A tryptophan stands out from a helix of gecko (Gekkota) interleukin-15, amid glutamates and tyrosines that offer a binder both charged partners and aromatic surface. A 90-residue minibinder is modelled against this site, meeting it mainly through its fourth helix and the preceding loop. All structures and binding outcomes here are computed, not measured.

Target sequence: MNSYFLSSSLNNKPTVTIFILCAYLLQVQAKHDGYLSAALADLKRIKTCSKIDAFLYTAEMTDRSECKASVMNCFILEMEVIWYESKYIRDTTFSNTVLNVLKTVREHSLVKNQSNKTSTCQKCETFGEKKCTEFLKRFEYFIKQLYTELE

Starting binder sequence: MTFREALEAALEELERQKGEPPDFDELVAELSKGFDSWKDLKAAVLAAADSDDEDVDFMTDEEKEYVARRFAKSLKDKMKELGIKKEVLE

Computed backbone of the complex, before any changes:
Amino acid sequence: MNSYFLSSSLNNKPTVTIFILCAYLLQVQAKHDGYLSAALADLKRIKTCSKIDAFLYTAEMTDRSECKASVMNCFILEMEVIWYESKYIRDTTFSNTVLNVLKTVREHSLVKNQSNKTSTCQKCETFGEKKCTEFLKRFEYFIKQLYTELE
Amino acid sequence: MTFREALEAALEELERQKGEPPDFDELVAELSKGFDSWKDLKAAVLAAADSDDEDVDFMTDEEKEYVARRFAKSLKDKMKELGIKKEVLE
């Protein structure tokens, strides 16, 4: 039976099954491409974090592709510091936004495909410290660079 | 007293005193009153990394330990800024 072009009924099982599979595949693709975009949108909504007093180790983009996961991990760890401190300044919009960034970037394949084999990558503590607002700008820039490379 | 209990007590006391949420300076000052030394406060913060707090279930044990160390550093730096005299960690 011709499933798509001769469909006399959208209730035809093969046509419905193919549609569901296509919708699922498009949703899976959109999720993969969307993680960095969603994190970037949330980061852009954070205008300031002057109430967060911590100075944060601020990683830098690396030309060594094997260390990009380590750089992202450093940003994630310092974002977790920000989130932890934010619970005590009683700004639920800020803390929820930070948490959304964290949960979104942790789903990215760079993070999920962790490389435990690259011991020569720079440790988080060796990067320069920056105030929270500047740290967030650097993280936003890093995500933009990663997003551009995926396109 | 666990660090979490001390922190919640400090937050509650400051809110009761002022009728508004404290800033970080006020929190650190009140929290420090609950501990005899920086060493004791640091130990309490690091011990809190082992808590089964549902809010941090997304974090690995290594991430929790990292965050605890970084928060302890923030407390120490603030205590120095405020002139709160406790033993200094090297």

Each mutant carries substitutions in the binder and is compared with the working design, the best sequence found up to that point.

## Mutant 1: L11Y and D77R

The mutant combining L11Y in helix 1 and D77R in helix 4 shows a large gain in predicted affinity. Leucine only grazes target Y88, whereas tyrosine hydrogen-bonds to its backbone and rests against target Y88 and R90. Binder D77 has no stable partner, but arginine reaches target D53, forming a salt bridge and a backbone hydrogen bond, and lies against target F55. Either substitution could account for the gain, and both enter the working design.

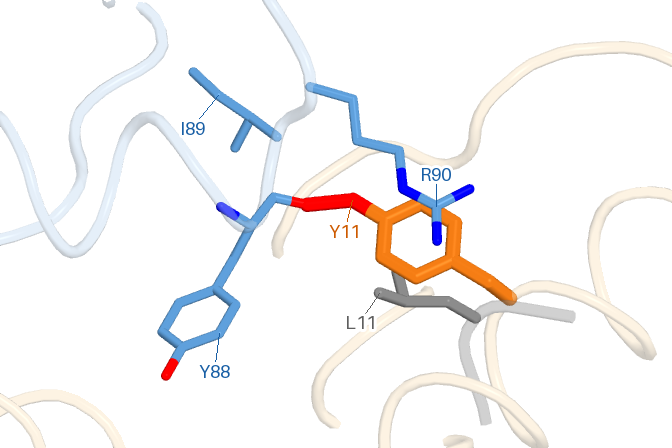
L11Y beside target Y88 and R90, with the old side chain gray, the new one orange and target residues blue. Dashes in these pictures mark polar contacts in a single prediction; only those that persist from model to model count as bonds in the text.

## Mutant 2: D55N and R70Y

Pairing D55N in the loop with R70Y in helix 4 appears to hurt predicted binding severely. Binder D55 ordinarily forms a salt bridge with target K87, while R70 forms one with target E78, hydrogen-bonds to the backbone of target F55 and touches target Y57 and V81. The mutant cannot be placed reliably on the target. Removing both charges is a plausible cause, but their effects cannot be separated here. Neither substitution is kept.

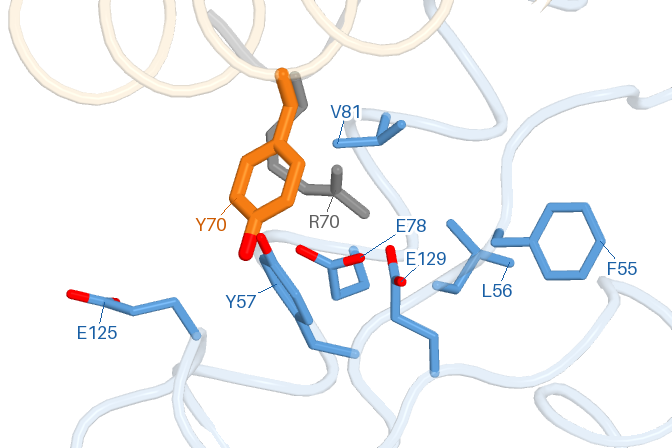
R70Y laid onto the earlier design's pose, near target F55, Y57, E78 and V81.

## Mutant 3: Y11L

Set against the working design, the predicted affinity of the Y11L reversion comes out even. Leucine still touches target R90 but gives up the hydrogen bond and packing with target Y88. These contacts therefore seem dispensable, which points to D77R as the main source of the earlier gain. The working design retains Y11.

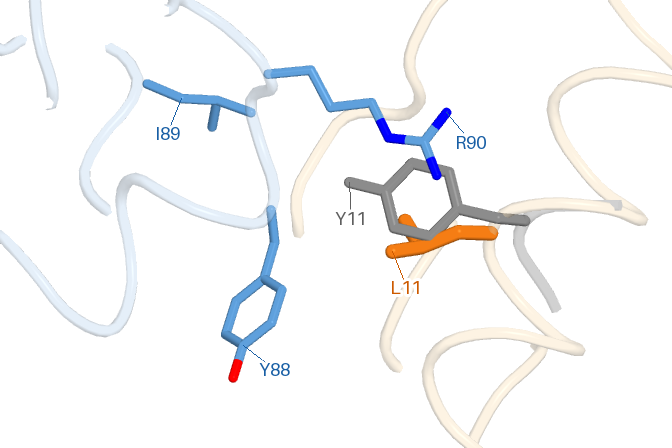
Y11L beside target Y88, I89 and R90.

## Mutant 4: S74T

When S74T is introduced into helix 4, modelled binding improves. Serine only brushes target D53, A54 and E85, whereas threonine sits against E85 and hydrogen-bonds to it. The added methyl group probably fills a little space and steadies the hydroxyl toward the carboxylate without crowding its neighbours. T74 is carried forward.

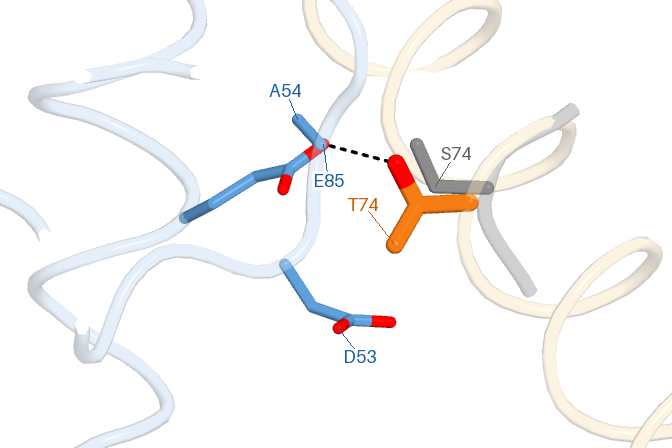
S74T among target D53, A54 and E85.

## Mutant 5: D55E

For the loop substitution D55E, the prediction is that binding stays flat. Glutamate, like aspartate, leans on target W83 and forms a salt bridge with target K87. The loop apparently accommodates an extra methylene without changing partners. The binder keeps D55.

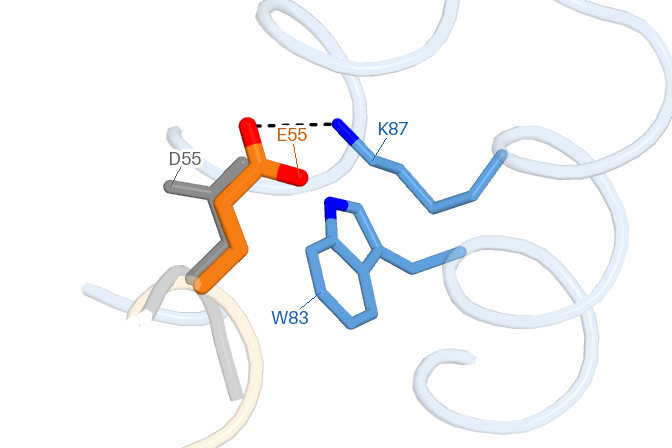
D55E next to target W83 and K87.

## Mutant 6: F71E and R77A

Once F71E and R77A are placed in helix 4, the binder is predicted to hold the target more loosely. Phenylalanine lies across target Y84, E85 and Y88; glutamate still meets both tyrosines but brings a negative charge close to E85. Alanine loses arginine's contacts with target D53 and F55, and binder T74 also parts from target E85. Repulsion and the missing salt bridge may both contribute. The pair is discarded.

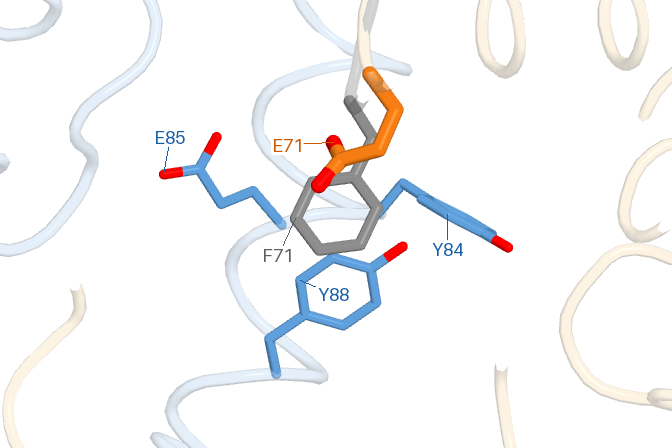
F71E facing target Y84, E85 and Y88.

## Mutant 7: T74R

The T74R mutant shows a large loss of predicted affinity. Arginine replaces threonine's hydrogen bond to target E85 with a salt bridge and also bonds to the backbone of target D53. However, binder R77 loses both its salt bridge and its hydrogen bond to that aspartate, and binder F24 loses contact with it too. The long side chain seems to displace a better-placed neighbour, so new contacts need not mean a net gain. T74 stays.

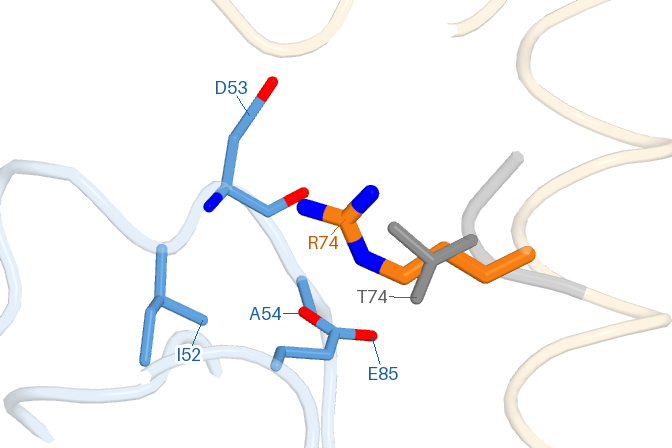
T74R among target I52, D53, A54 and E85.

## Mutant 8: F24Y and F58Y

Together, F24Y in helix 2 and F58Y in the loop appear to weaken predicted binding greatly. Either ring at position 24 touches target D53. Binder F58 nestles among target E80, W83, L99, L102 and R106, with a backbone hydrogen bond to R106; tyrosine retains only the packing against L99 and R106. An added hydroxyl may fit poorly at either position, and the paired change leaves the cause open. Both phenylalanines remain.

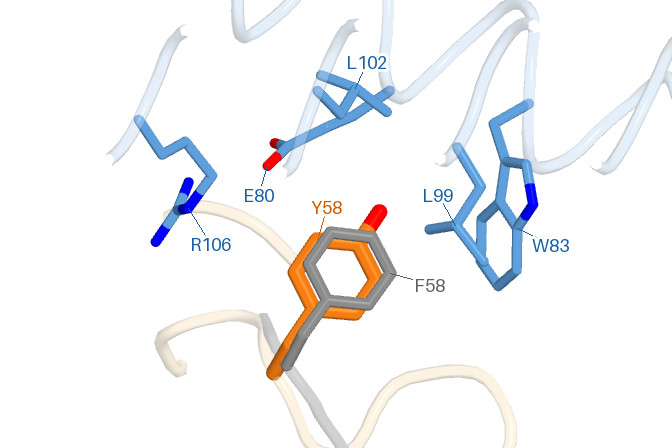
F58Y near target E80, W83, L99, L102 and R106.

## Mutant 9: L7I and F58E

With L7I in helix 1 and F58E in the loop, computed affinity comes out level with the working design. Isoleucine meets target Y88 as leucine does. Glutamate abandons the ring's packing but forms a salt bridge with target R106, which loses its bridge to binder E63. The contacts do not readily explain the parity, though it suggests that a ring at position 58 is not essential. Neither substitution is taken up.

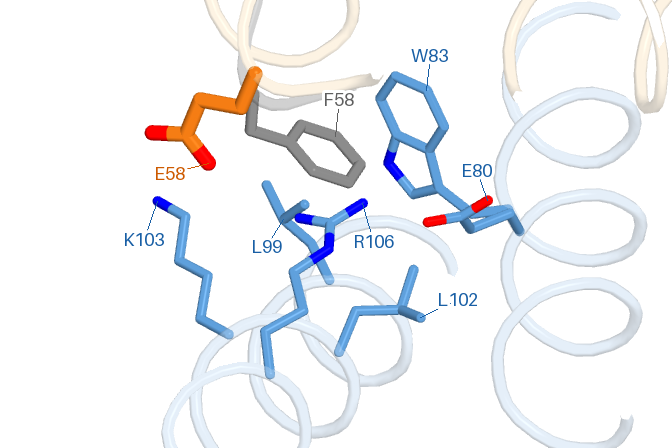
F58E near target W83, L99, L102 and R106.

## Mutant 10: R70Y

When R70Y alone is introduced, predicted binding declines sharply. Again no dependable arrangement of the complex emerges, even with binder D55 intact. A rigid, neutral ring presumably cannot substitute for a flexible cation that reaches across target V81 to target E78 and the F55 backbone. The binder keeps R70.

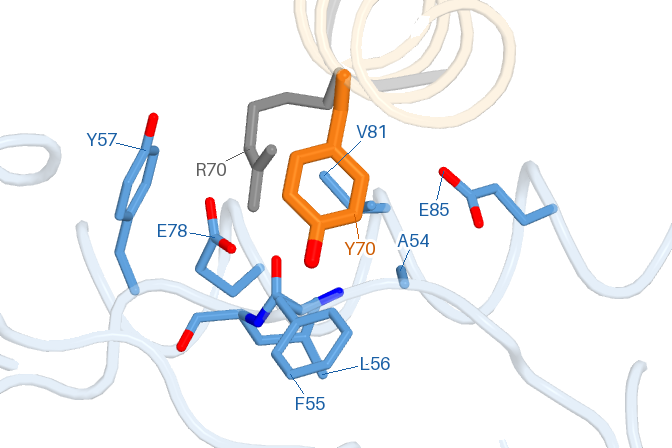
R70Y superimposed on the earlier design's pose, beside target F55, Y57, E78 and V81.

## Mutant 11: R70Q and K78H

For R70Q with K78H, both in helix 4, the prediction is that binding falls steeply. Glutamine preserves the packing against target Y57 and V81, but loses the bond to the target F55 backbone and offers target E78 only a neutral hydrogen bond. Histidine likewise trades lysine's salt bridge with target D53 for a hydrogen bond and packing. Losing positive charge against this acidic surface is the likely cause, although each position's share is unknown. Both are rejected.

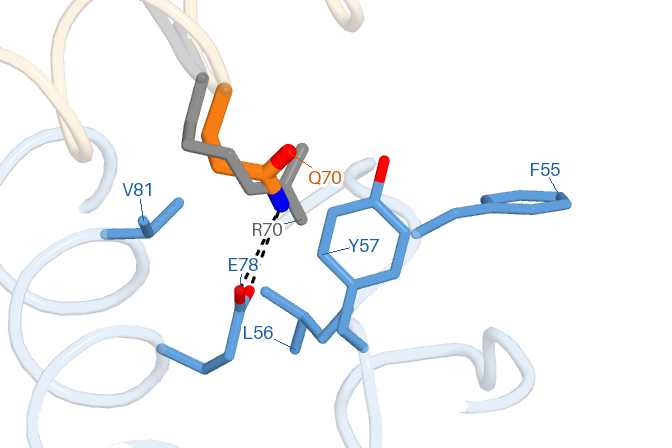
R70Q beside target F55, Y57, E78 and V81.

## Mutant 12: L7F and E63Y

Once it carries L7F in helix 1 and E63Y in helix 4, the binder is expected to bind far more loosely. In the working design, L7 touches target Y88, and E63 forms a salt bridge with target R106 despite lying near the like-charged target E80. The mutant's position on the target is too uncertain for contacts to be read. Either bulky ring might crowd the interface, and neither is kept.

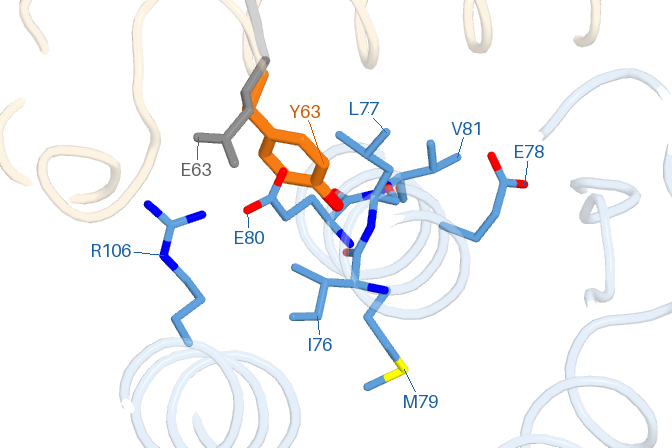
E63Y laid onto the earlier design's pose, near target L77, E80 and R106.

## Mutant 13: L7V and V56T

The mutant combining L7V in helix 1 and V56T in the loop shows a gain in predicted affinity. The smaller V7 still reaches target Y88. Threonine, similar to valine in shape but more polar, stays against target W83 while losing contact with target Y84. No new interaction explains the gain, and neither substitution can be credited alone. Both join the working design.

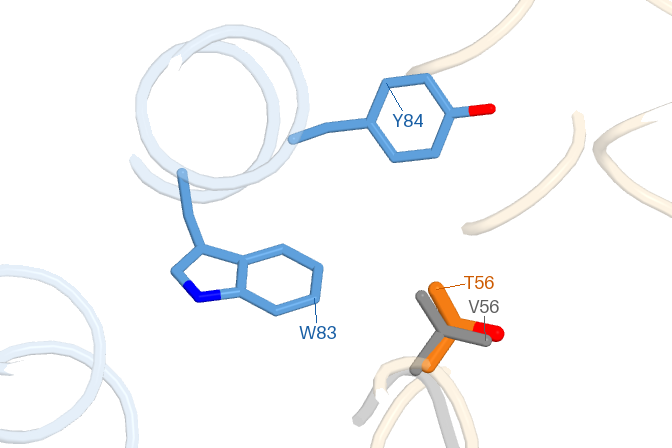
V56T beside target W83 and Y84.

## Mutant 14: L27A and K78L

Combining L27A in helix 2 with K78L in helix 4 seems to hurt modelled binding. Alanine gives up a glancing contact with target Y88. Leucine at position 78 touches target D53 but cannot form lysine's salt bridge, while binder F24 and T74 lose their respective contacts with target D53 and E85. The missing charge may be responsible, as may looser packing within the binder around position 27. The pair is dropped.

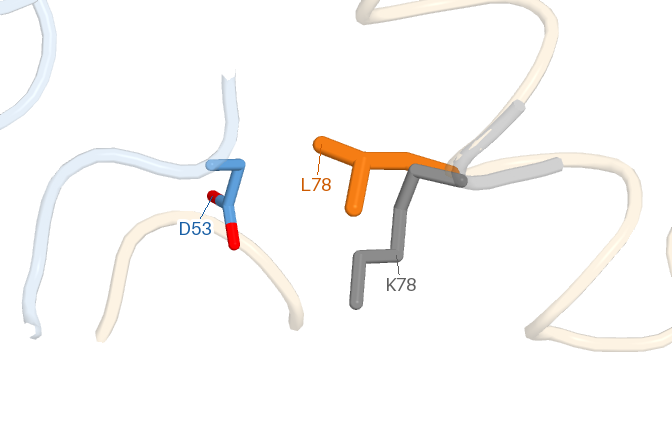
K78L opposite target D53.

## Mutant 15: F58P

Compared with the working design, the predicted affinity of F58P comes out behind. Proline makes no lasting contact with the patch that phenylalanine occupies. Binder D55 and T56 also leave target W83, and the salt bridge to target K87 disappears. Since the mutant containing F58E tolerates losing the ring, proline probably does its harm by reshaping the loop while offering no replacement contact. F58 stays.

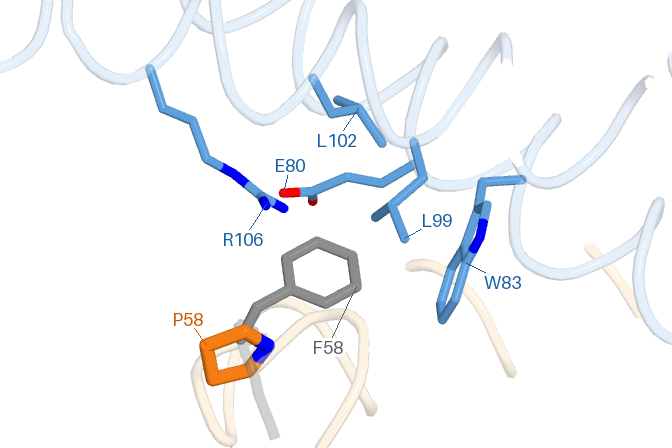
F58P near target E80, W83, L99, L102 and R106.

## Mutant 16: R70K and E90Q

When R70K and the C-terminal substitution E90Q are introduced, predicted binding holds steady. Lysine keeps arginine's interactions with target F55, E78 and V81, leaves target Y57, and adds a salt bridge to target E129. Binder K73 meanwhile loses its links to target Y57 and E129. Binder position 90 has no regular partner before or after. The working design is unchanged.

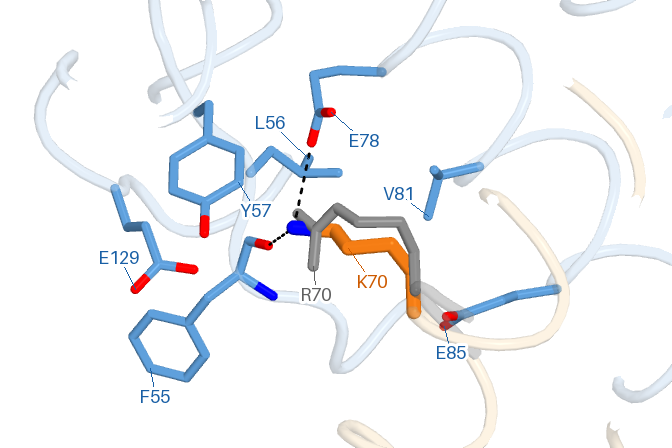
R70K among target F55, Y57, E78, V81 and E129.

## Mutant 17: R70K

For R70K alone, the prediction is again flat. Lysine makes the same contacts, taking over target E129 from binder K73, so E90Q does not appear to mask an effect. Read alongside the tyrosine and glutamine mutants, this suggests that position 70 needs a positive charge on a long, flexible side chain. R70 is retained.

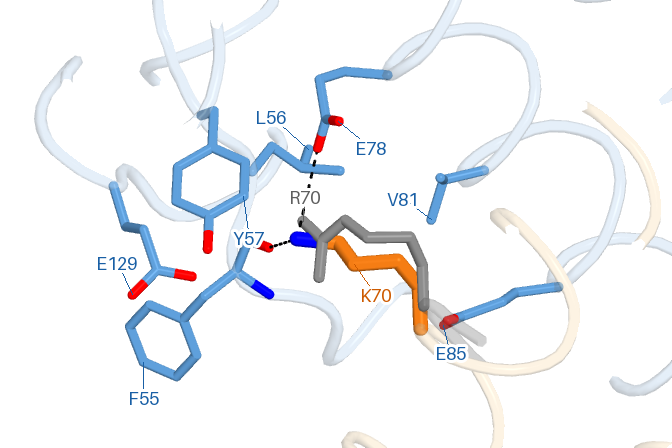
R70K as a single substitution, near target F55, E78, V81 and E129.

## Mutant 18: R4E

Once R4E is placed in helix 1, the binder is predicted to bind much as before. Arginine has no persistent contact, whereas glutamate rests against target Y88 and hydrogen-bonds to it. A bond at the rim may gain little over the bonds to water that it replaces. The substitution is not carried forward.

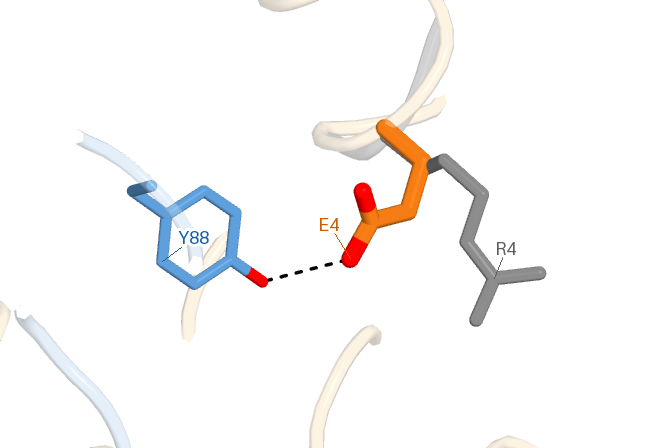
R4E beside target Y88.

## What the target favors

The best design overall is mutant 13, which carries L7V, L11Y, V56T, S74T and D77R. Its interface is confidently modelled, and its predicted binding is far better than that of the starting binder.

Final binder sequence: MTFREAVEAAYEELERQKGEPPDFDELVAELSKGFDSWKDLKAAVLAAADSDDEDTDFMTDEEKEYVARRFAKTLKRKMKELGIKKEVLE

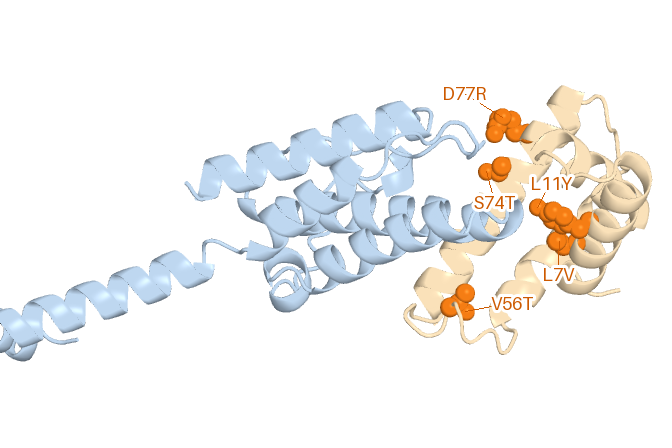
The final complex, with the target pale blue, the binder pale orange and side chains that differ from the start shown as orange spheres.

Above all, the predictions favor a helix that presents positive charges to the target's acidic residues. Binder position 70 takes arginine or lysine to meet target E78 and the F55 backbone, while binder R77 and K78 converge on target D53. Between them, position 74 suits a compact threonine that bonds to target E85. Binder Y66, V67 and F71 supply aromatic and aliphatic packing along the target helix from L77 to Y88, although none is tested alone.

In the binder loop, the models accept either acidic residue at position 55, opposite target K87. Phenylalanine at position 58 covers the patch around target W83, though glutamate is tolerated in the company of L7I. Threonine at 56 and valine at 7 are favored as a pair. Extra hydrogen bonds from helix 1 to target Y88 bring little predicted benefit.

The predictions argue against tyrosine at binder position 70, arginine at 74 and proline at 58. Paired substitutions also caution, less specifically, against removing the positive charges at 70, 77 and 78, placing an acid at 71, or introducing larger aromatic side chains at 7, 24, 58 and 63.